A phenylalanine sits on a loop of AlkB, an alpha-ketoglutarate-dependent dioxygenase from Alphaproteobacteria, with a second phenylalanine and a pair of histidines close by. This aromatic patch was part of the site for a 67-residue minibinder with three helices. All structures and binding outcomes here were predicted by computer, not measured.

Target sequence: MPSLKTRQPQSAGQGDLFRAPDFRAPDLHARDDLPEGFHYQPELITAKEEAELVRQLESLAFQPFDFHGHLANRRVVGFGLRYDFDQRKVVEAPPIPAFLMPLRDKVAAFARLPADSFVHVLINEYRPGAGIGWHRDKPQFDAVAGVSLLAPCSFRLRRKNGTRWARETVTLAPRSAYLMTGPARTEWEHSIPPVAAHRYSITLRTLRPQRSR

Starting binder: SKEERRRRLIEMIYRAFKKKYPGLSEEEAEKKFAALLDYVKEQADFDDDDDFTVFTAAQNFFIDDPQ

In silico complex, binder last:
């Protein structure tokens, strides 16, 4: 049986006043446990910033989906550029709200990318029992970042390796950000099993450069 | 049977489709549902992927398609 590690990121800011270094096992954060191109930063935003974002999100018109319970508790709302499946191209959507611009700036600094390159925002609300099945983000997007609010979740990644699956699991803490680029973006699928508590995910995406390919 | 499961999944997707797009004419609905199913077949395998993964593909179509 392959061993899947469900580890919390270290976010204990202090605590080894008299030497208790054993529970900080740094090898749990080794790069070998995460796909190449997956990056994680705890506490990207403060608790005050989180509370203000949540207040703003509560006023948004989230759209539900009803597949007999599995996805019925997950709601979404999107902003910026999006993909039109009938035309198979990127089209306009409602502009990204002003209250998200400071968050976009922080995400862009974390990603080391221009803030205005993050042109797509999708906000997911997960009520207890909600999740999302295995998928990859659409090929027209390049970098994908996600910011977690309120409650943690297990973020599962898998990649087919011949006839087997390589699997990794990351706990996404509240106020944390992740970034997927390179192989994490193009080779690995991801999913979130049913969550235990109410949470939001704010995802931001860049577009892959338009080329004559 | 795989055929019975496939039919059930398509029926569940169709029920969600009708709730998402209640104002379409019959002709518009037929065209859009065909596009939805084509997208799901491109993103997931009805026979080999679990139901949750198939439904995620349908949800991704709904998210990106304008009302």
């Amino acid at each position: 049986m392959p061993s899947l590690k469900t580890r919390q990121p270290q976010s204990a800011g202090q605590g080894d006043l008299f030497r208790a270094p054993d529970f900080r096992a740094p090898d749990l954060h080794a790069r070998d446990d995460l796909p190449e191109g997956f990056h994680y930063q705890p506490e990207l935003i403060t608790a005050k910033e989180e509370a203000e974002l949540v207040r703003q999100l509560e006023s948004l018109a989230f759209q539900p989906f009803d597949f007999h319970g599995h996805l019925a508790n997950r709601r979404v709302v999107g902003f910026g550029l999006r993909y039109d499946f009938d035309q198979r191209k990127v089209v306009e959507a409602p502009p990204i709200p002003a209250f998200l611009m400071p968050l976009r700036d922080k995400v862009a600094a974390f990603a080391r990318l221009p803030a205005d390159s993050f042109v797509h925002v999708l906000i997911n609300e997960y009520r207890p029992g909600a999740g999302i099945g295995w998928h990859r983000d659409k090929p027209q997007f390049d970098a994908v970042a996600g910011v977690s609010l309120l409650a943690p979740c297990s973020f599962r990644l898998r990649r087919k390796n011949g006839t087997r699956w390589a699997r990794e699991t990351v706990t996404l803490a509240p106020r944390s950000a992740y970034l997927m680029t390179g192989p994490a973006r193009t080779e690995w699928e991801h999913s979130i099993p049913p969550v235990a508590a109410h949470r939001y995910s704010i995802t931001l995406r860049t577009l892959r450069p338009q080329r004559s390919r | 049977s795989k055929e019975e499961r496939r039919r059930r999944l398509i029926e569940m997707i169709y029920r969600a489709f009708k709730k998402k797009y209640p104002g379409l004419s019959e002709e518009e609905a037929e065209k859009k549902f065909a596009a939805l199913l084509d997208y799901v077949k491109e993103q997931a395998d009805f026979d080999d992927d679990d139901d949750f993964t198939v439904f995620t593909a349908a949800q991704n179509f709904f998210i990106d398609d304008p009302q």

Each variant was built from the running best and compared with it. Replacements always refer to the binder.

## Positions 15 and 61

The first variant was Arg15Tyr + Phe61Leu. Arg15, in helix 1, hydrogen-bonded to the target's His68, while Phe61, in helix 3, rested against its Phe85. According to the model, the pair likely diminished binding by a large margin. No reliable placement emerged, so the contacts could not show which replacement mattered. The starting design stayed.

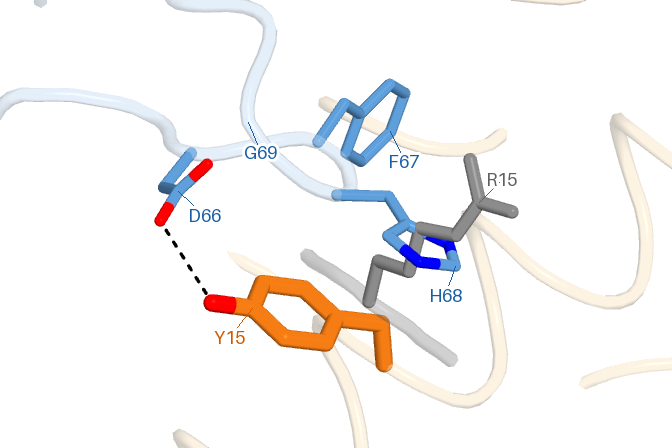
Arg15Tyr near the target's Phe67 and His68, with the old side chain gray, the new one orange and target residues blue. Only one of the repeated predictions is pictured each time, with dashes for its possible hydrogen bonds; the text counts only contacts that most of the models share.

## Position 53

Thr53Leu changed a helix 3 residue that hydrogen-bonded to the backbone of the target's Trp134. The predicted effect on binding was a large reduction, and the variant was dropped. The model could not dock it convincingly. Leucine is bulkier and has no hydroxyl, so crowding or the missing hydrogen bond may have been responsible.

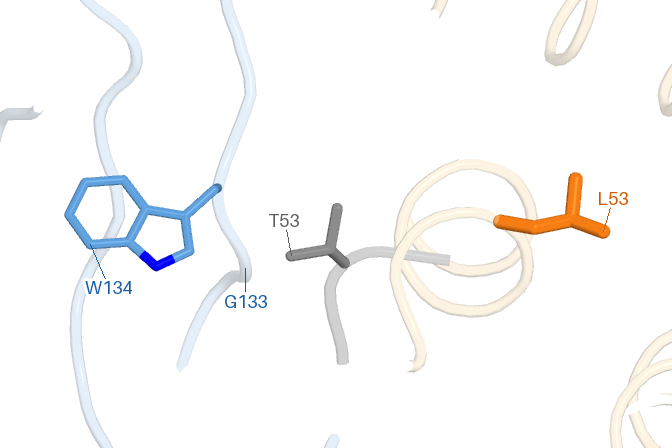
Thr53Leu, laid onto the earlier design's pose, beside the target's Gly133 and Trp134.

## Positions 13 and 52

Next came Ile13Arg + Phe52His. Ile13, in helix 1, only grazed the target's Phe67, whereas Phe52, in helix 3, lay against its His70, Leu71 and Gly131. With both applied, binding was expected to weaken sharply, and neither was kept. The binder's position was uncertain. Each replacement made a hydrophobic residue more polar, which could have disturbed the interface or the fold.

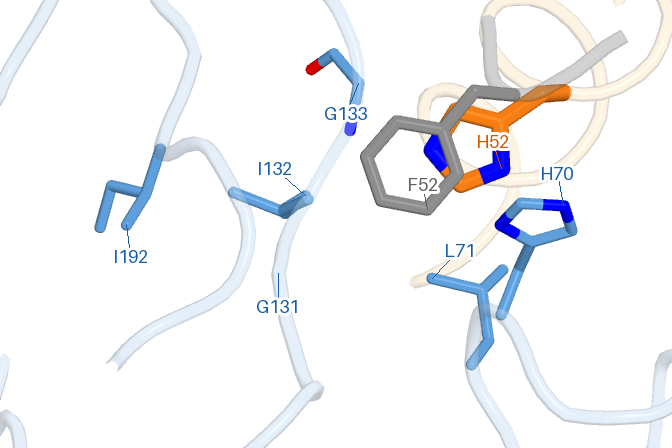
Phe52His, overlaid on the earlier design's pose, with the target's His70, Leu71 and Gly131.

## Positions 52 and 58

Phe52Met + Ala58Val changed that same phenylalanine and a helix 3 alanine touching the target's Phe67. This binder showed a predicted gain in affinity and became the running best.

Met52 settled along the target's Gly131, Ile132, Gly133 and Pro194, and Val58 reached both Phe65 and Phe67. The binder's Gln59 also gained a hydrogen bond to the target's Arg74 backbone. Flexible methionine may follow a glycine-rich surface better than a rigid ring, and valine offers more nonpolar surface than alanine, but their contributions were not separated.

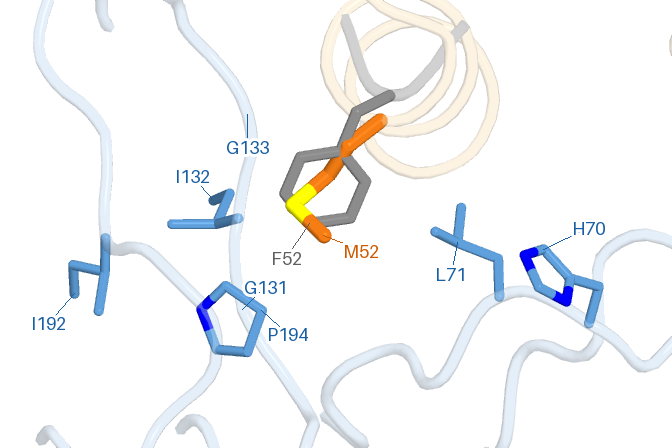
Phe52Met among the target's His70, Leu71, Gly131, Ile132, Gly133 and Pro194.

## Positions 43 and 55

In Gln43Asp + Phe55Ile, the helix 2 glutamine had brushed the target's Arg136, and the helix 3 phenylalanine had pressed against its Phe67 and Leu71. The pair produced roughly equivalent binding in the model and was not adopted.

Asp43 formed a salt bridge with the target's Lys138, but the binder's Asp64 lost its own bridge to that lysine. Ile55 kept the target's Phe67 and traded Leu71 for His70. These and other exchanges may have canceled out.

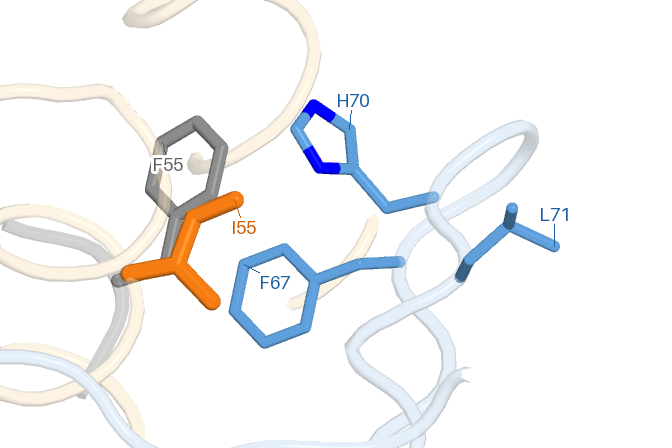
Phe55Ile facing the target's Phe67, His70 and Leu71.

## Position 59

Gln59Glu altered a helix 3 residue that touched the target's Phe65 and Arg74, hydrogen-bonding to the arginine's side chain and backbone. The model indicated that it likely enhanced binding, and it joined the running best.

Glu59 made a salt bridge with Arg74 while lying against Phe65 and Phe67. Elsewhere, the binder's Lys19 paired with the target's Asp66. Glutamate is nearly the same shape as glutamine, so it probably added attraction to the positive arginine without sacrificing fit.

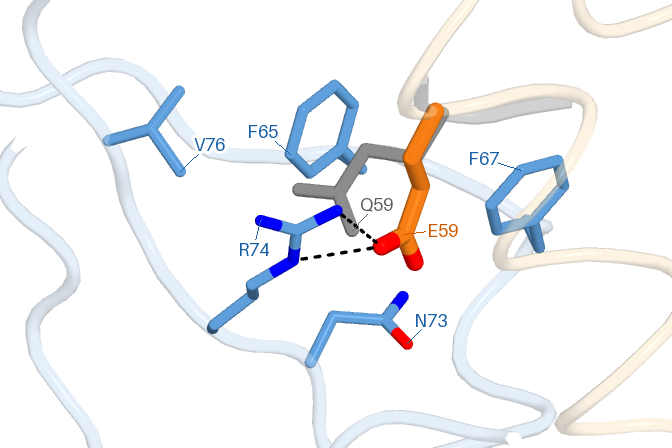
Gln59Glu with the target's Phe65, Phe67 and Arg74.

## Position 51

Asp51Ser changed a helix 3 residue that had only glancing contact with the target's Leu71. The computed effect was a large reduction in binding, so the aspartate stayed.

Ser51 had no consistent partner, and its neighbors lost theirs: Asp49 its salt bridge to the target's Arg158, Met52 its contact with Gly133, and Thr53 its hydrogen bond to Trp134. Aspartate often stabilizes the start of a helix, so it may have held this stretch in position.

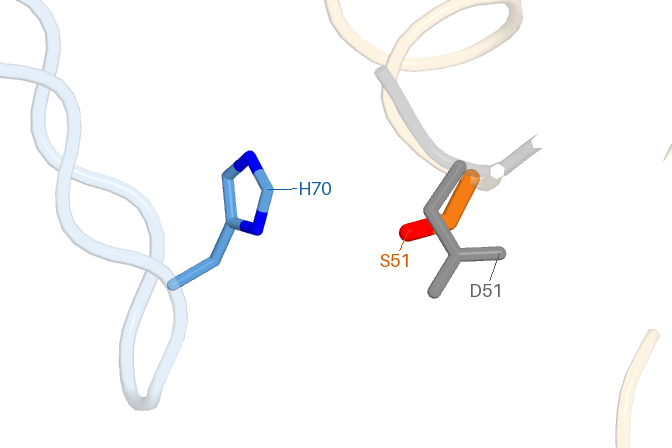
Asp51Ser near the target's His70.

## Positions 59 and 64

Glu59Phe + Asp64Glu involved the partner of the target's Arg74 and an aspartate at the end of helix 3. Asp64 touched the target's Tyr83 and Phe85, formed a salt bridge with Lys138, and hydrogen-bonded through its backbone to Arg82. Binding was predicted to weaken greatly, and the pair was discarded.

The model found no dependable arrangement. Phenylalanine cannot make the bridge to Arg74, though the longer side chain at 64 may also have fitted poorly.

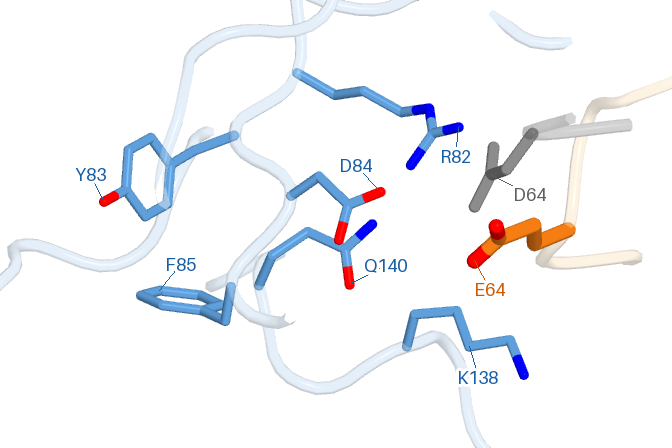
Asp64Glu beside the target's Arg82, Tyr83, Phe85 and Lys138.

## Position 56

Thr56Asn replaced a helix 3 residue that nestled against the target's Ile132, Gly133 and His135 and hydrogen-bonded to the Gly133 backbone. This binder showed a large loss of predicted affinity and was set aside.

Asn56 retained Ile132 and His135 but lost Gly133, and the binder's Asn60 lost hydrogen bonds to the target's Arg74 and Lys138. Being polar was apparently not enough: threonine's short, branched shape probably put its hydroxyl just where the backbone could use it.

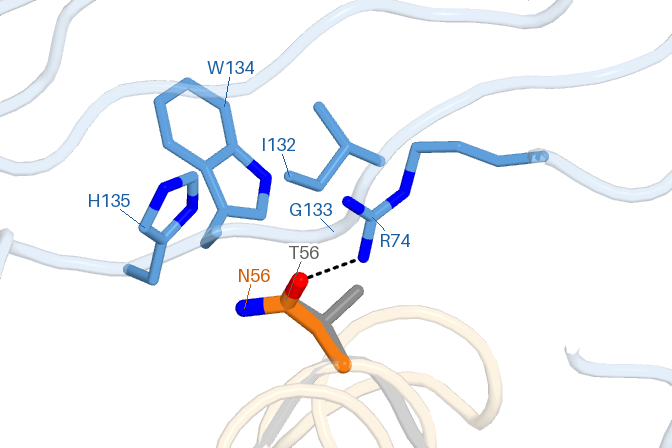
Thr56Asn against the target's Ile132, Gly133 and His135.

## Positions 12 and 65

In Met12Ile + Asp65Asn, the helix 1 methionine had touched the target's His70, and the aspartate, in the loop after helix 3, had sat near its Asp86. Together they produced tighter modelled binding, and both were carried forward.

Ile12 contacted the target's Phe67 as well as His70, and Asn65 leaned on Phe85. Better coverage of the aromatic patch, relief of repulsion between two negative charges, or both could explain the gain.

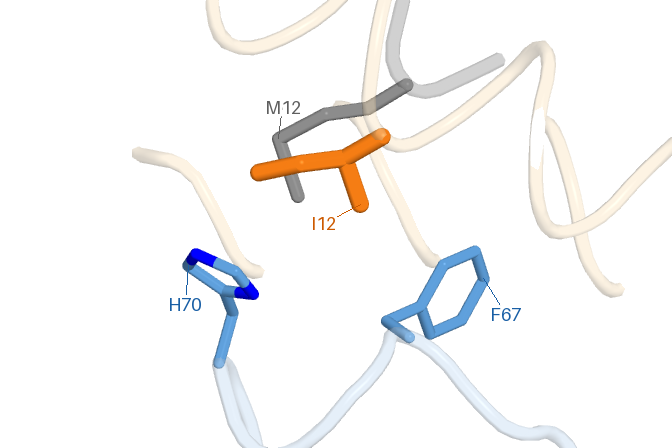
Met12Ile beside the target's Phe67 and His70.

## Position 65

Asn65Lys put a positive charge on the loop residue that had just come to rest on the target's Phe85. By the model's account, it likely had little effect on binding, and the asparagine remained.

Lys65 formed a salt bridge with the target's Asp86, while the binder's Lys32 lost its bridge to the same residue. One lysine seems simply to have taken over from another.

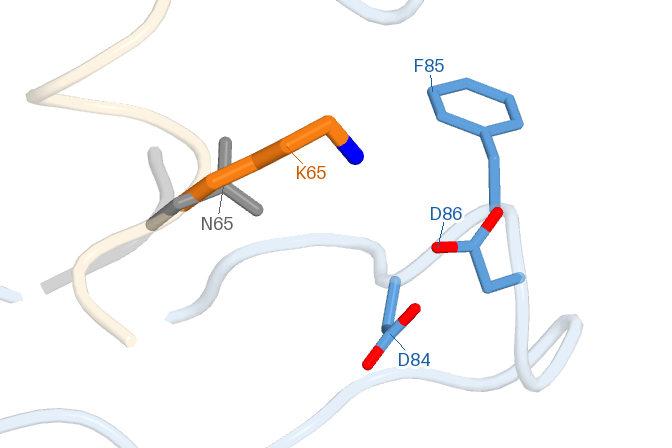
Asn65Lys near the target's Asp84, Phe85 and Asp86.

## Positions 53 and 60

Thr53Val + Asn60Ala changed two polar residues of helix 3, which hydrogen-bonded to the target's Trp134 backbone and Arg74, respectively. The predicted effect was a steep reduction in binding, and neither was retained.

Val53 still touched Trp134 and Ala60 skimmed Lys138, but both hydrogen bonds were gone. The binder's Met52 also slipped off the target's Gly133 and Pro194. Valine is close to threonine in shape, so this result and Thr53Leu suggest that the hydroxyl mattered, although Asn60Ala may share the blame here.

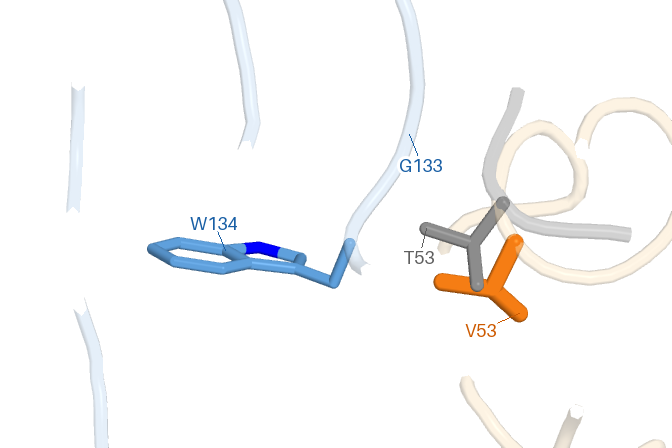
Thr53Val next to the target's Gly133 and Trp134.

## Positions 59 and 60

Glu59Thr + Asn60Asp altered neighbors that held the target's Arg74 by a salt bridge and a hydrogen bond. With these applied, binding was expected to weaken, and the running best stood.

Thr59 kept the target's Phe65 and Phe67 but offered Arg74 only a hydrogen bond. Asp60 did not engage the arginine and made just faint contact with Lys138. Moving the negative charge one position along evidently failed to recreate the bridge.

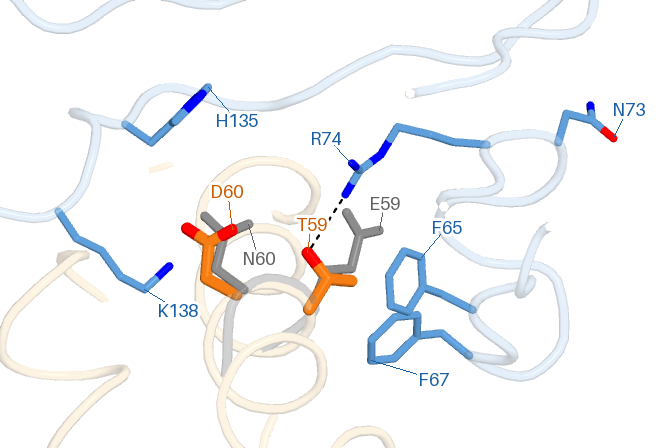
Glu59Thr + Asn60Asp around the target's Phe65, Phe67, Arg74 and Lys138.

## Position 59 again

Glu59Arg reversed the charge of the residue bridging to the target's Arg74. The binder showed a large loss of computed affinity and was not kept.

Arg59 touched the target's Phe65 and Leu71 and hydrogen-bonded to the Arg74 backbone, but brought two positive charges together. The binder's Asn60 lost Arg74, and its Ile63 lost Phe65 and Val76. Repulsion and extra bulk probably unseated this part of the helix.

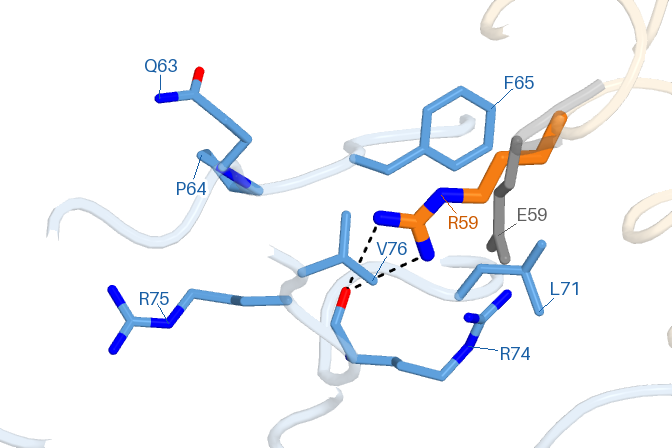
Glu59Arg with the target's Phe65, Leu71, Arg74 and Val76.

## Positions 52 and 56

Met52Asp + Thr56Asn changed two residues lying along the target's loop from Gly131 to His135. The pair produced far looser predicted binding and was rejected.

The model could not place this binder with any certainty. Thr56Asn had already been costly alone, so the share due to Met52Asp is unknown, though a short, charged side chain seems ill-suited to replace methionine's nonpolar contacts.

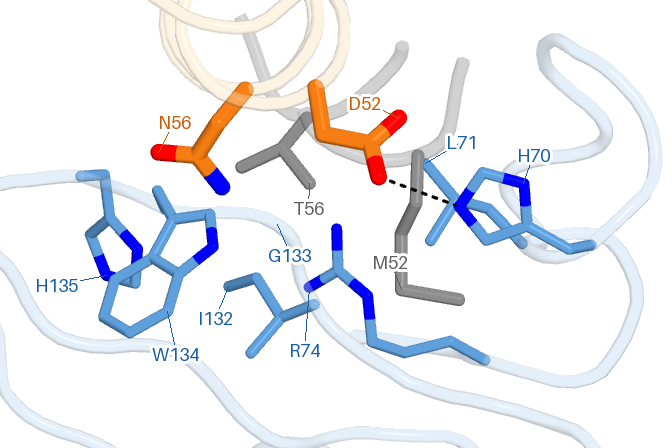
Met52Asp + Thr56Asn along the target's Ile132, Gly133, Trp134 and His135.

## Positions 55 and 59

Phe55Glu + Glu59Lys replaced the ring resting on the target's Phe67 and Leu71 and the glutamate paired with its Arg74. The model suggested that this likely diminished binding severely, leaving the running best unchanged.

Glu55 kept the same neighbors but brought a charge to a hydrophobic surface, and Lys59 sat close to the positive Arg74. The binder shifted, and its Lys32 lost the bridge to the target's Asp86. Either mismatch could have contributed.

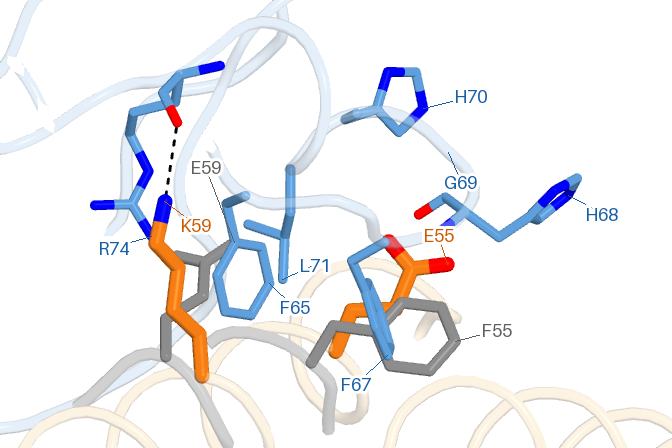
Phe55Glu + Glu59Lys facing the target's Phe67, Leu71 and Arg74.

## What the target wants

The best design carried Met12Ile + Phe52Met + Ala58Val + Gln59Glu + Asp65Asn. It was predicted to bind far better than the start, with a confidently modelled interface.

Final binder: SKEERRRRLIEIIYRAFKKKYPGLSEEEAEKKFAALLDYVKEQADFDDDDDMTVFTAVENFFIDNPQ

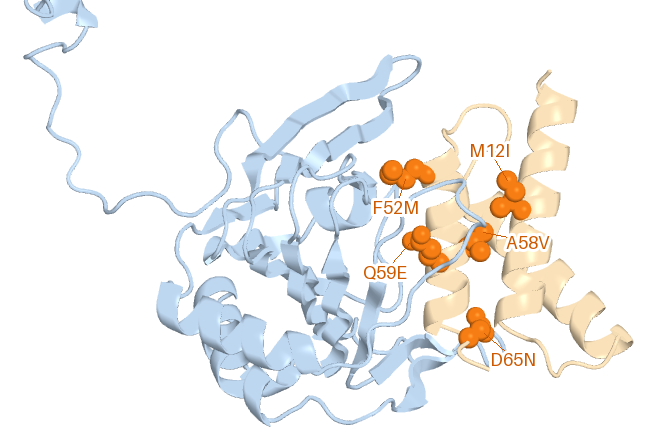
The whole final complex, with the target pale blue, the binder pale orange and side chains that differ from the start as orange spheres.

The predictions favor an interface carried mainly by helix 3. Hydrophobic residues at binder positions 12, 55, 58, 62 and 63 covered the patch around the target's Phe65 and Phe67, though none was tested alone. Along the target's loop from Gly131 to His135, the model preferred a flexible methionine at 52 and threonines at 53 and 56 that hydrogen-bonded to the backbone, with Asp51 apparently supporting them.

The target's Arg74 was best served by glutamate at binder position 59, with Asn60 alongside. Near the target's Asp86, asparagine and lysine at binder position 65 did about equally well.

The predictions argue against a positive charge at 59, against giving up either threonine or Asp51, and, more tentatively, against polar side chains at 52 or a negative charge at 55 or 65. They also offer little reward for a new salt bridge that merely displaces an existing one.